# Designing a nanobody against a GrpE protein homolog

Target, a GrpE protein homolog from Dothideomycetes: MTDKILMATLKKHGLERFDPSPELERFDPNVHEAVFQTPMPDKEDGVCFFTQQKGFLLNGRVLRAAKVGVVKNS

Starting nanobody, numbered sequentially along the chain: EVQLQESGGGLVQAGGSLRLSCAASGSIDGINVGGWYRQAPGKQREVVAVINDEGDTKYVDSVKGRFTISRDNAKNTVYLQMNSLKPEDTAVYYCNVTIDLGGWEQEWGKGTLVTVSS

In silico complex, binder last:
């Protein structure tokens, strides 16, 4: 509950939380931090398949990279 | 140094259930990501389920609705409840954890065999 109120307030001031894994975004070291890698032959090499910690943008600038698991097929 | 101990594997008939446990010990502040992987004979190791420190999970499609990953942070233990087991679930199951030791580190268990007979 407190987190929802804080996030709504910060969003009014340009803070935006993002999660790259639902859309299987390609790993980008400018906005993501790879915390583990694993092979998944049925998925494209280099996509974010799981999010350990969501990232933050502030007015479009990366404030905190999303911490993700990345597919590494060999 | 961190060590992982898997338990709960064995032989079970199709339709049965098993619960795998993976206890982490050693110099560890906690598990950031817990996971279960499996490797069937002649196949690559594949992810089965992962869980983050907020309780979010992801499963491979073939086990959705049958397997449940969970964790007990006080015991640094990750569990896999496997229900409605099928012969194609036969594999060596490996626990994996991701931990922060000044950088992200993965540790693997030695594996526990699960055999599902028809």
């Amino acid at each position: 509950m407190t987190d929802k109120i804080l996030m709504a307030t910060l969003k009014k001031h340009g803070l935006e939380r993002f999660d790259p894994s639902p859309e299987l975004e390609r790993f980008d070291p400018n906005v993501h931090e790879a915390v583990f890698q694993t092979p998944m032959p049925d998925k494209e090499d280099g996509v974010c398949f799981f999010t350990q910690q969501k990232g933050f943008l502030l007015n479009g600038r990366v404030l905190r990279a999303a911490k993700v698991g990345v597919v590494k097929n060999s | 140094e961190v060590q992982l101990q898997e338990s709960g594997g064995g032989l079970v008939q199709a339709g049965g259930s098993l619960r795998l446990s993976c206890a982490a010990s050693g110099s560890i502040d906690g598990i950031n990501v817990g996971g279960w992987y499996r490797q069937a004979p002649g196949k690559q190791r594949e992810v089965v389920a992962v869980i983050n420190d907020e309780g979010d999970t992801k499963y491979v499609d073939s086990v959705k609705g049958r397997f449940t990953i969970s964790r007990d942070n006080a015991k640094n233990t990750v569990y896999l409840q496997m229900n409605s087991l099928k012969p194609e679930d036969t594999a060596v199951y490996y626990c994996n954890v991701t931990i922060d030791l000044g950088g992200w580190e993965q540790e693997w268990g030695k594996g526990t065999l699960v055999t599902v007979s028809s």

All structures and binding outcomes here are computed, not measured.

## Trial 1: V33L + K58R

Problem: The nanobody's Val33 (CDR1) rests against target Phe36, Phe50 and Gln52, and its Lys58 (CDR2) against Phe50. How do larger relatives fare?

Solution: They underperform the starting design in silico, leaving it the incumbent. No reliable binding mode emerges, perhaps because space around target Phe50 is limited.

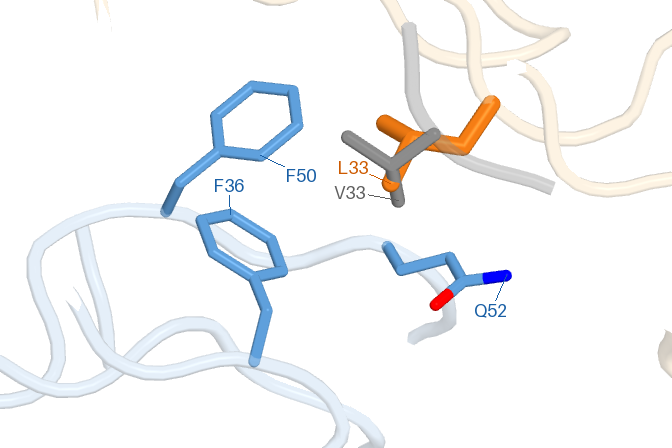
V33L is shown with the old side chain gray, the new one orange, and target Phe36, Phe50 and Gln52 blue. Throughout, dashed lines are the polar contacts of just the one model drawn; the text goes by what most predictions agree on, which may be fewer bonds.

## Trial 2: V50P

Problem: Val50 in CDR2 contacts target Phe50. What does proline do here?

Solution: It roughly ties in silico, so valine stays. Proline touches target Phe36 and Phe50, and binder Ile51 gains a backbone hydrogen bond to target Gln52. Binder Val33 loses its packing, which may cancel these gains.

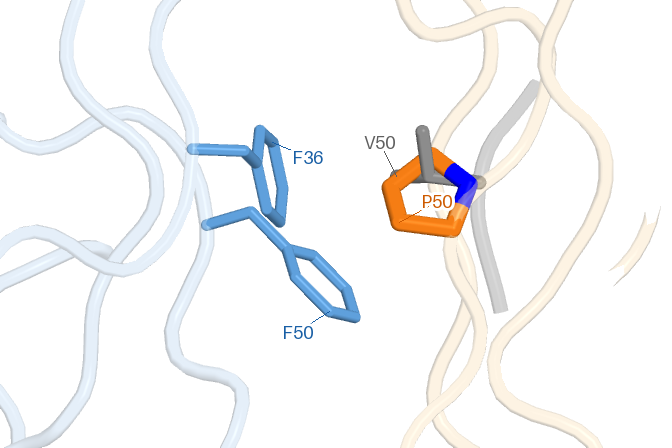
V50P appears beside target Phe36 and Phe50.

## Trial 3: V50I

Problem: What if the same valine, against target Phe50, grows into isoleucine?

Solution: Performance in silico is about level, and the incumbent remains. Ile50 reaches target Phe36, Phe49 and Phe50, and contacts form elsewhere, but binder Val33 loses Phe50. The two side chains may compete for one surface.

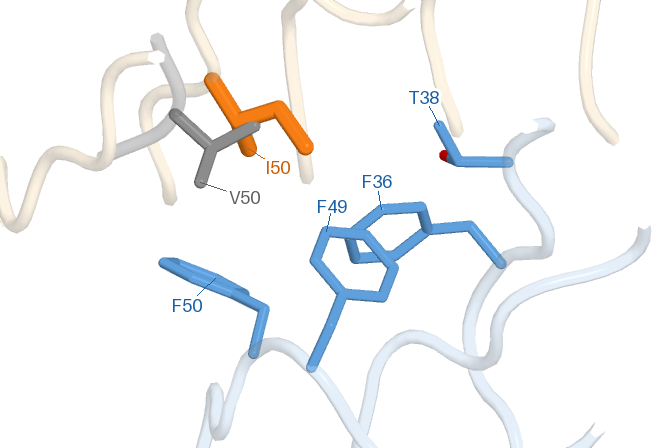
V50I appears among target Phe36, Thr38, Phe49 and Phe50.

## Trial 4: W104L

Problem: Trp104 in CDR3 hydrogen-bonds to target Glu33 and lies against Val35 and Lys67. How does leucine compare?

Solution: Leucine underperforms in silico, with no dependable placement. It probably misses tryptophan's broad ring and hydrogen-bond donor.

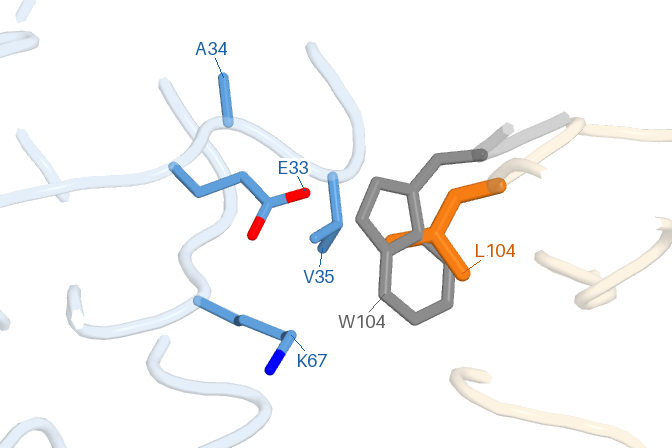
W104L is overlaid on the earlier pose, near target Glu33, Val35 and Lys67.

## Trial 5: T57N + E105Q

Problem: Thr57 in CDR2 grazes target Phe50, while Glu105 in CDR3 has no lasting contact. What do two amides do?

Solution: The pair outperforms in silico and becomes the incumbent. It removes a negative charge, but the contacts are unchanged and do not explain the gain.

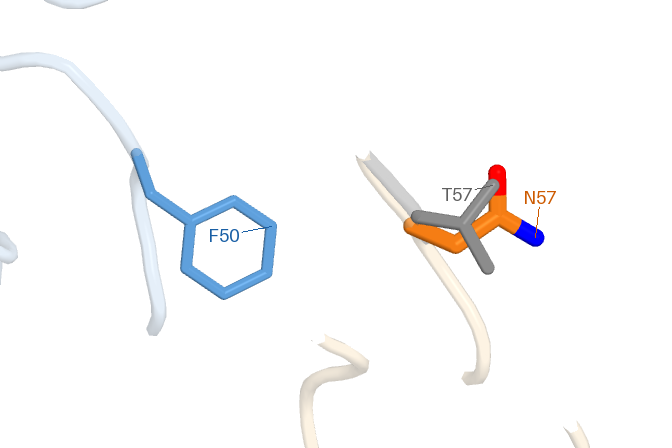
T57N appears beside target Phe50.

## Trial 6: D53N + D56E

Problem: In CDR2, Asp53 hydrogen-bonds to target Gln52, and Asp56 brushes target Phe50. What follows from neutralizing one and lengthening the other?

Solution: In silico, the variant underperforms. Asn53 only grazes target Gln52, and Glu56 skims target Phe50, Thr51 and Lys54. The lost hydrogen bond is a plausible cause, though either change could contribute.

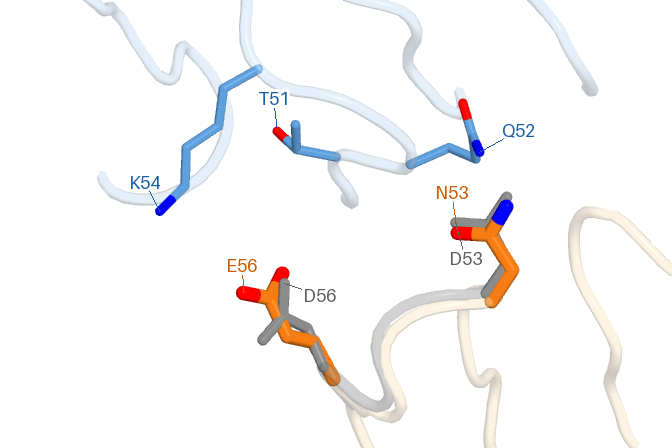
D53N + D56E appears with target Thr51, Gln52 and Lys54.

## Trial 7: K58G + Q106N

Problem: Binder Lys58 contacts target Phe50 and hydrogen-bonds to Phe49's backbone, while Gln106 in CDR3 meets target Phe36. What if both shrink?

Solution: The design underperforms heavily in silico and finds no settled position. Glycine and asparagine probably cannot span the same gaps.

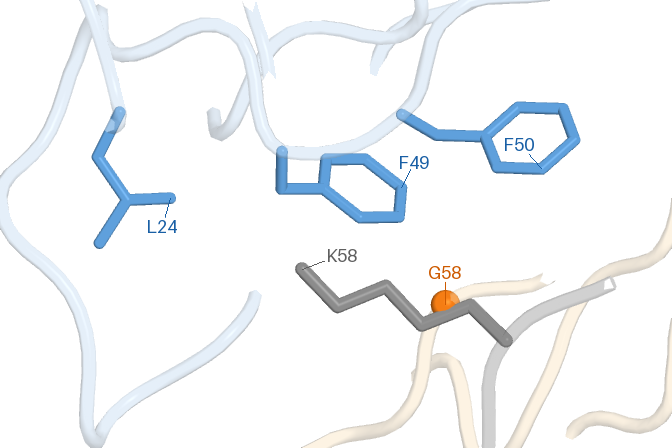
K58G appears near target Leu24, Phe49 and Phe50.

## Trial 8: V33Y

Problem: Binder Val33 sits among target Phe36, Phe50 and Gln52. Does an aromatic ring suit these neighbors?

Solution: Tyrosine underperforms by a wide margin in silico, without a credible complex. Its bulky, polar-tipped ring likely overfills the site.

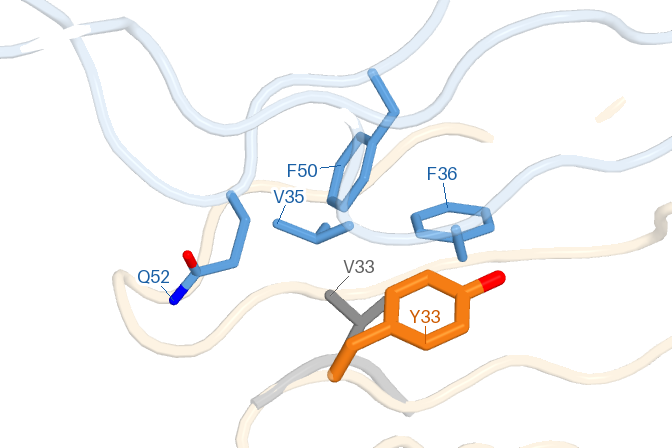
V33Y is overlaid on the earlier pose, near target Phe36, Phe50 and Gln52.

## Trial 9: V33P + N52V

Problem: Binder Val33 and Asn52 (CDR2) both touch target Phe50 and Gln52, and Asn52 hydrogen-bonds to the target backbone at Thr51 and Gln52. How do proline and valine fare?

Solution: They underperform greatly in silico, and placement becomes uncertain. Valine's side chain cannot hydrogen-bond, and proline may distort CDR1.

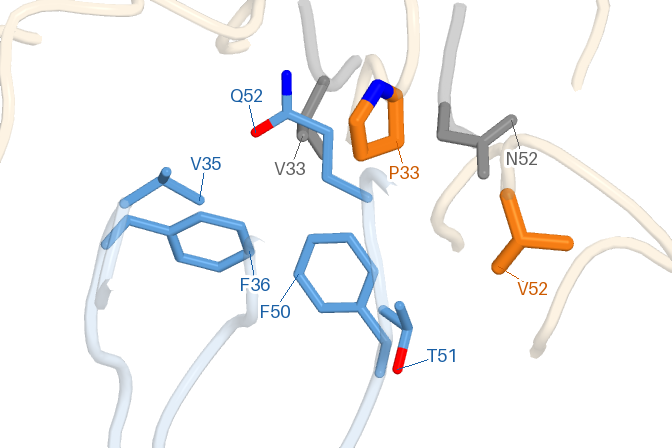
V33P + N52V appears with target Phe36, Phe50, Thr51 and Gln52.

## Trial 10: T98F

Problem: Thr98 in CDR3 lightly touches target Val35 and Phe36. What does phenylalanine do?

Solution: It outperforms in silico and is carried forward. Phe98 packs against both, and framework Val47 gains target Thr38, although binder Val33, Trp104 and Gln106 lose some packing. A nonpolar side chain probably suits this hydrophobic patch better than threonine's hydroxyl.

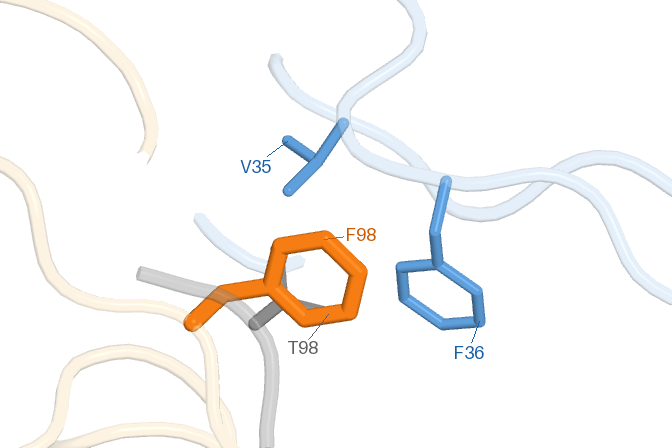
T98F appears beside target Val35 and Phe36.

## Trial 11: N57T

Problem: Binder Asn57 skims target Phe50. What happens when threonine returns?

Solution: The reversal underperforms in silico, so Asn57 stays. Threonine also skims target Phe50, but binder Val33 loses that ring, suggesting that asparagine helps indirectly.

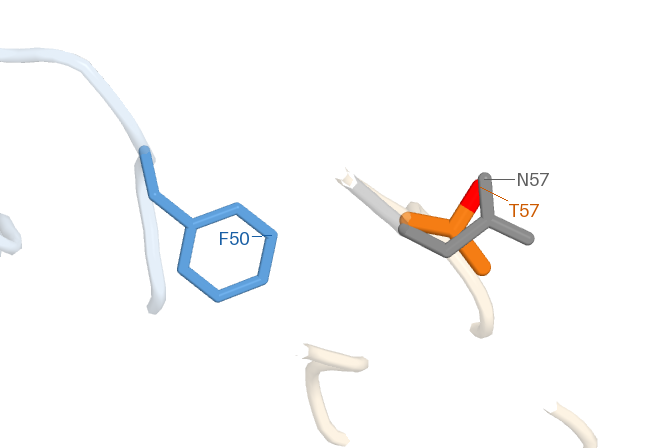
N57T appears beside target Phe50.

## Trial 12: V50A + I51F

Problem: In CDR2, Val50 now rests on target Phe36 and Phe50, and Ile51 grazes the latter. What if the first shrinks and the second grows?

Solution: The pair underperforms sharply in silico, with no reliable fit. Alanine may give up hydrophobic packing, or phenylalanine may disturb the loop.

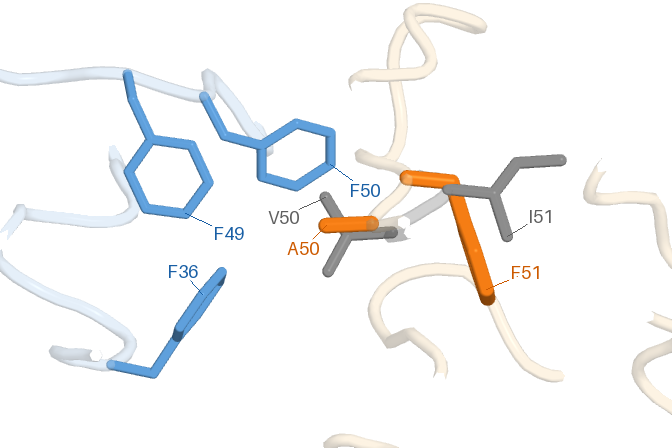
V50A + I51F is overlaid on the earlier pose, near target Phe36, Phe49 and Phe50.

## Trial 13: N32H + N52T

Problem: Asn32 in CDR1 brushes target Gln52, while binder Asn52 hydrogen-bonds to target Thr51's backbone. How do other polar residues compare?

Solution: In silico they underperform severely, leaving the binding mode unresolved. Threonine may be too short to replace the amide's bond, though histidine's effect is not isolated.

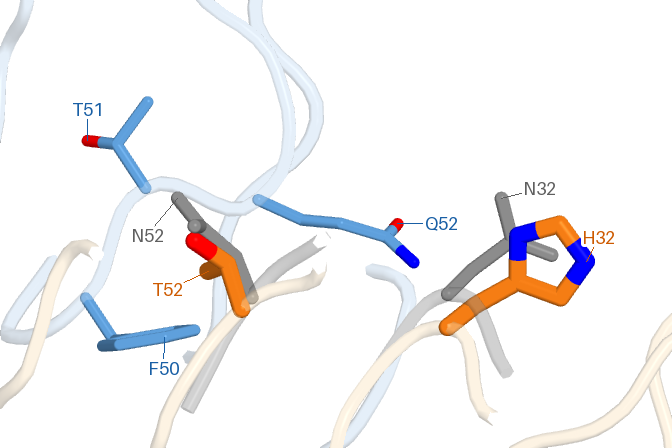
N32H + N52T appears with target Phe50, Thr51 and Gln52.

## Trial 14: N52W + W104L

Problem: Binder Asn52 meets target Phe50, Thr51 and Gln52, and binder Trp104 now meets target Glu33, Val35 and Gln52. What do tryptophan and leucine bring?

Solution: This variant greatly underperforms in silico and lacks a convincing placement. W104L was already unfavorable alone, and Trp52 may add crowding.

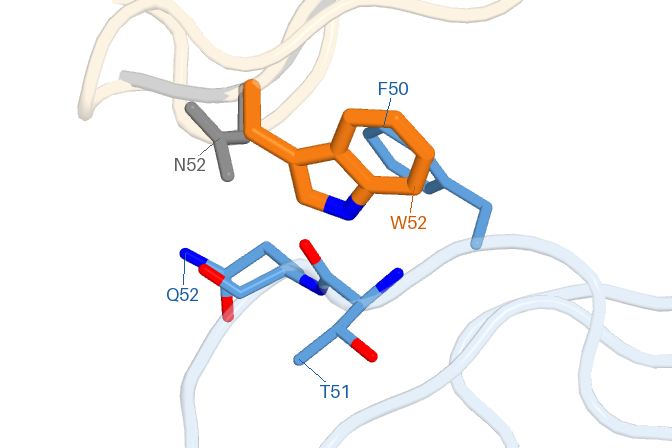
N52W is overlaid on the earlier pose, near target Phe50, Thr51 and Gln52.

## Trial 15: N52Y + W104Y

Problem: Binder Asn52 and Trp104 hydrogen-bond to target Thr51 and Glu33, respectively. How does tyrosine serve at both positions?

Solution: It underperforms markedly in silico, yielding no trustworthy complex. Tyrosine can hydrogen-bond, but its hydroxyl probably lands away from the original partners.

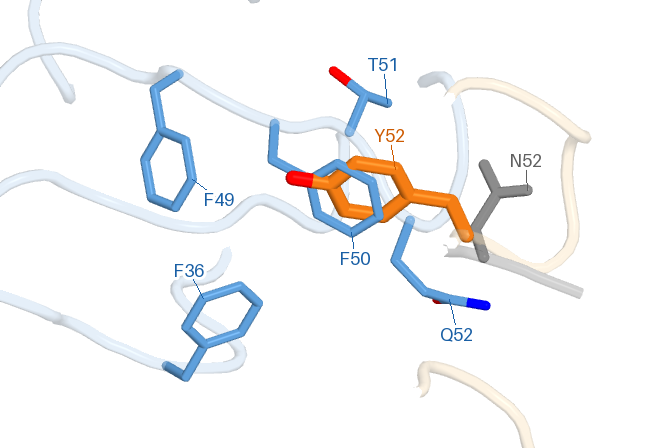
N52Y is overlaid on the earlier pose, near target Phe50, Thr51 and Gln52.

## Trial 16: N52F + D53Y

Problem: Binder Asn52 and Asp53 hydrogen-bond to target Thr51 and Gln52, beside Phe50. What if both become aromatic?

Solution: By a large margin, the pair underperforms in silico, with no clear docking position. The rings likely sacrifice compact polar contacts.

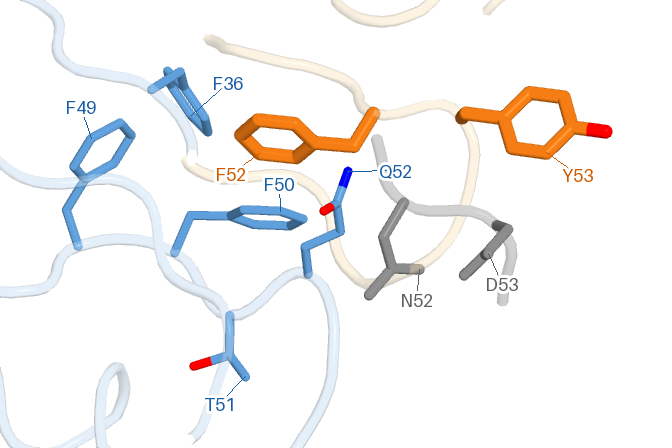
N52F + D53Y appears with target Phe50, Thr51 and Gln52.

## Trial 17: V50W + N57Y

Problem: Binder Val50 contacts target Phe36 and Phe50, and binder Asn57 grazes the latter. How do rings fare against rings?

Solution: They underperform heavily in silico, and the arrangement is uncertain. Tryptophan may be too large, and losing Asn57 may add to the cost.

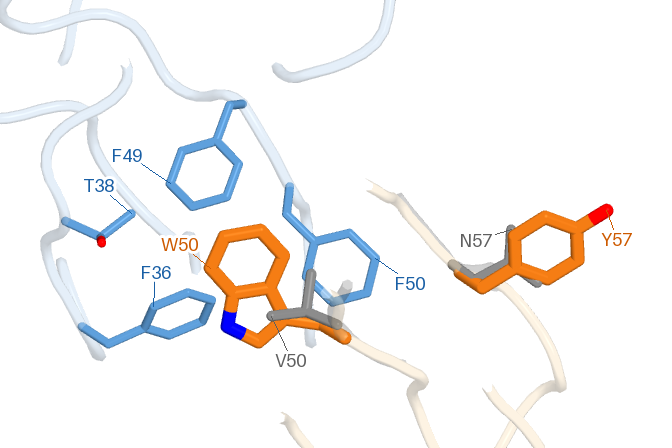
V50W + N57Y appears among target Phe36, Thr38, Phe49 and Phe50.

## Trial 18: V50Y + W104R

Problem: Binder Val50 lies against target Phe36 and Phe50, while binder Trp104 hydrogen-bonds to target Glu33. What do tyrosine and arginine do?

Solution: The combination underperforms severely in silico, without a dependable fit. Arginine could pair with target Glu33, but nearby Lys67 may repel it, and tyrosine may crowd the phenylalanines.

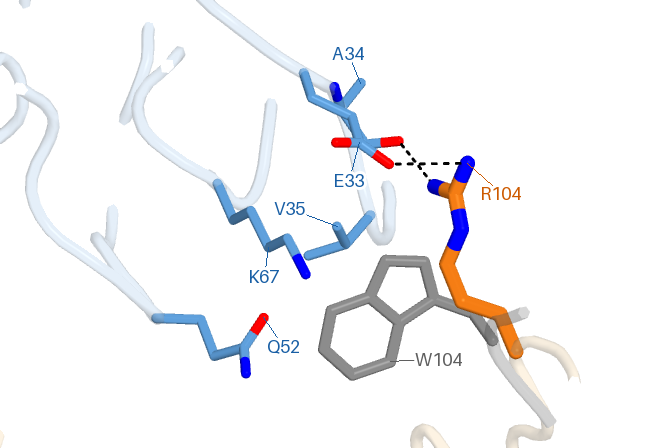
W104R appears with target Glu33, Val35, Gln52 and Lys67.

## Trial 19: G30R + F98V

Problem: Gly30 in CDR1 has no lasting contact, and binder Phe98 rests on target Val35 and Phe36. How do arginine and valine compare?

Solution: Together they outperform the incumbent in silico and are kept. Val98 retains both contacts, while Arg30 makes no steady one. Binder Asn32, Val33 and Trp104 gain packing against target Gln52, Phe36 and Lys67, respectively. Valine may cover the patch while leaving its neighbors room, but neither change is tested alone.

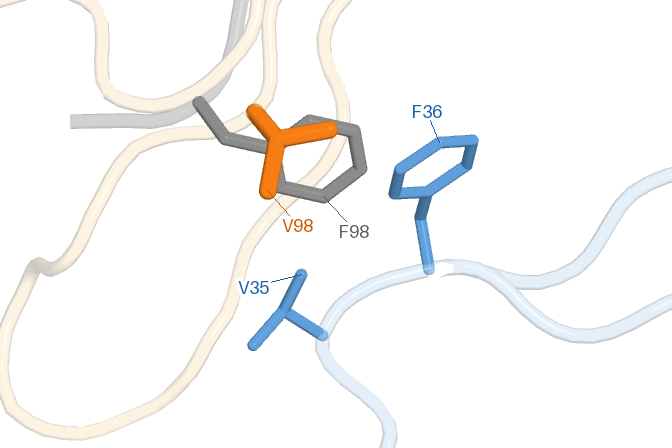
F98V appears beside target Val35 and Phe36.

## Final design: G30R + T57N + T98V + E105Q

The best design overall is: EVQLQESGGGLVQAGGSLRLSCAASGSIDRINVGGWYRQAPGKQREVVAVINDEGDNKYVDSVKGRFTISRDNAKNTVYLQMNSLKPEDTAVYYCNVVIDLGGWQQEWGKGTLVTVSS

It far outperforms the starting nanobody in silico, and its interface is predicted with moderate confidence.

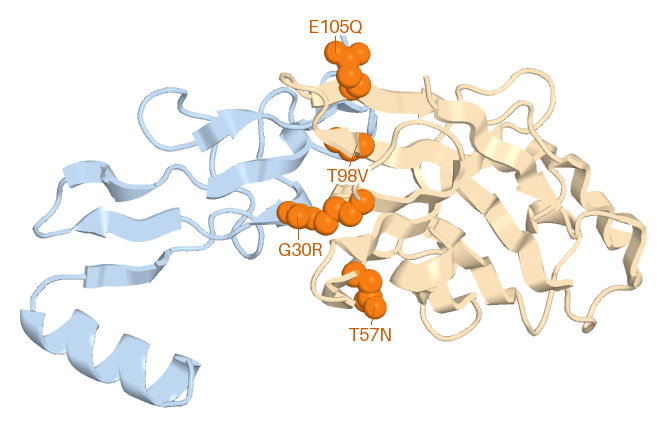
The final complex shows the target pale blue and the binder pale orange, with the changed side chains as orange spheres.

## What this target wants from a binder

The predictions favor compact nonpolar side chains at binder positions 33, 50 and 98, covering target Val35, Phe36 and Phe50. Valine serves at all three. Position 50 also tolerates proline or isoleucine, and position 98 accepts phenylalanine.

Around that patch, they favor hydrogen bonds from binder Asn52 and Lys58 to the target backbone, from Asp53 to target Gln52, and from Trp104 to target Glu33. The tryptophan also covers target Val35 and Lys67. Binder Asn57 is preferred over threonine despite its marginal contact.

The predictions disfavor tyrosine at position 33 and leucine at 104. They also caution against large rings at 50 and against replacing Asn52, Asp53 or Lys58, although that evidence comes only from paired changes.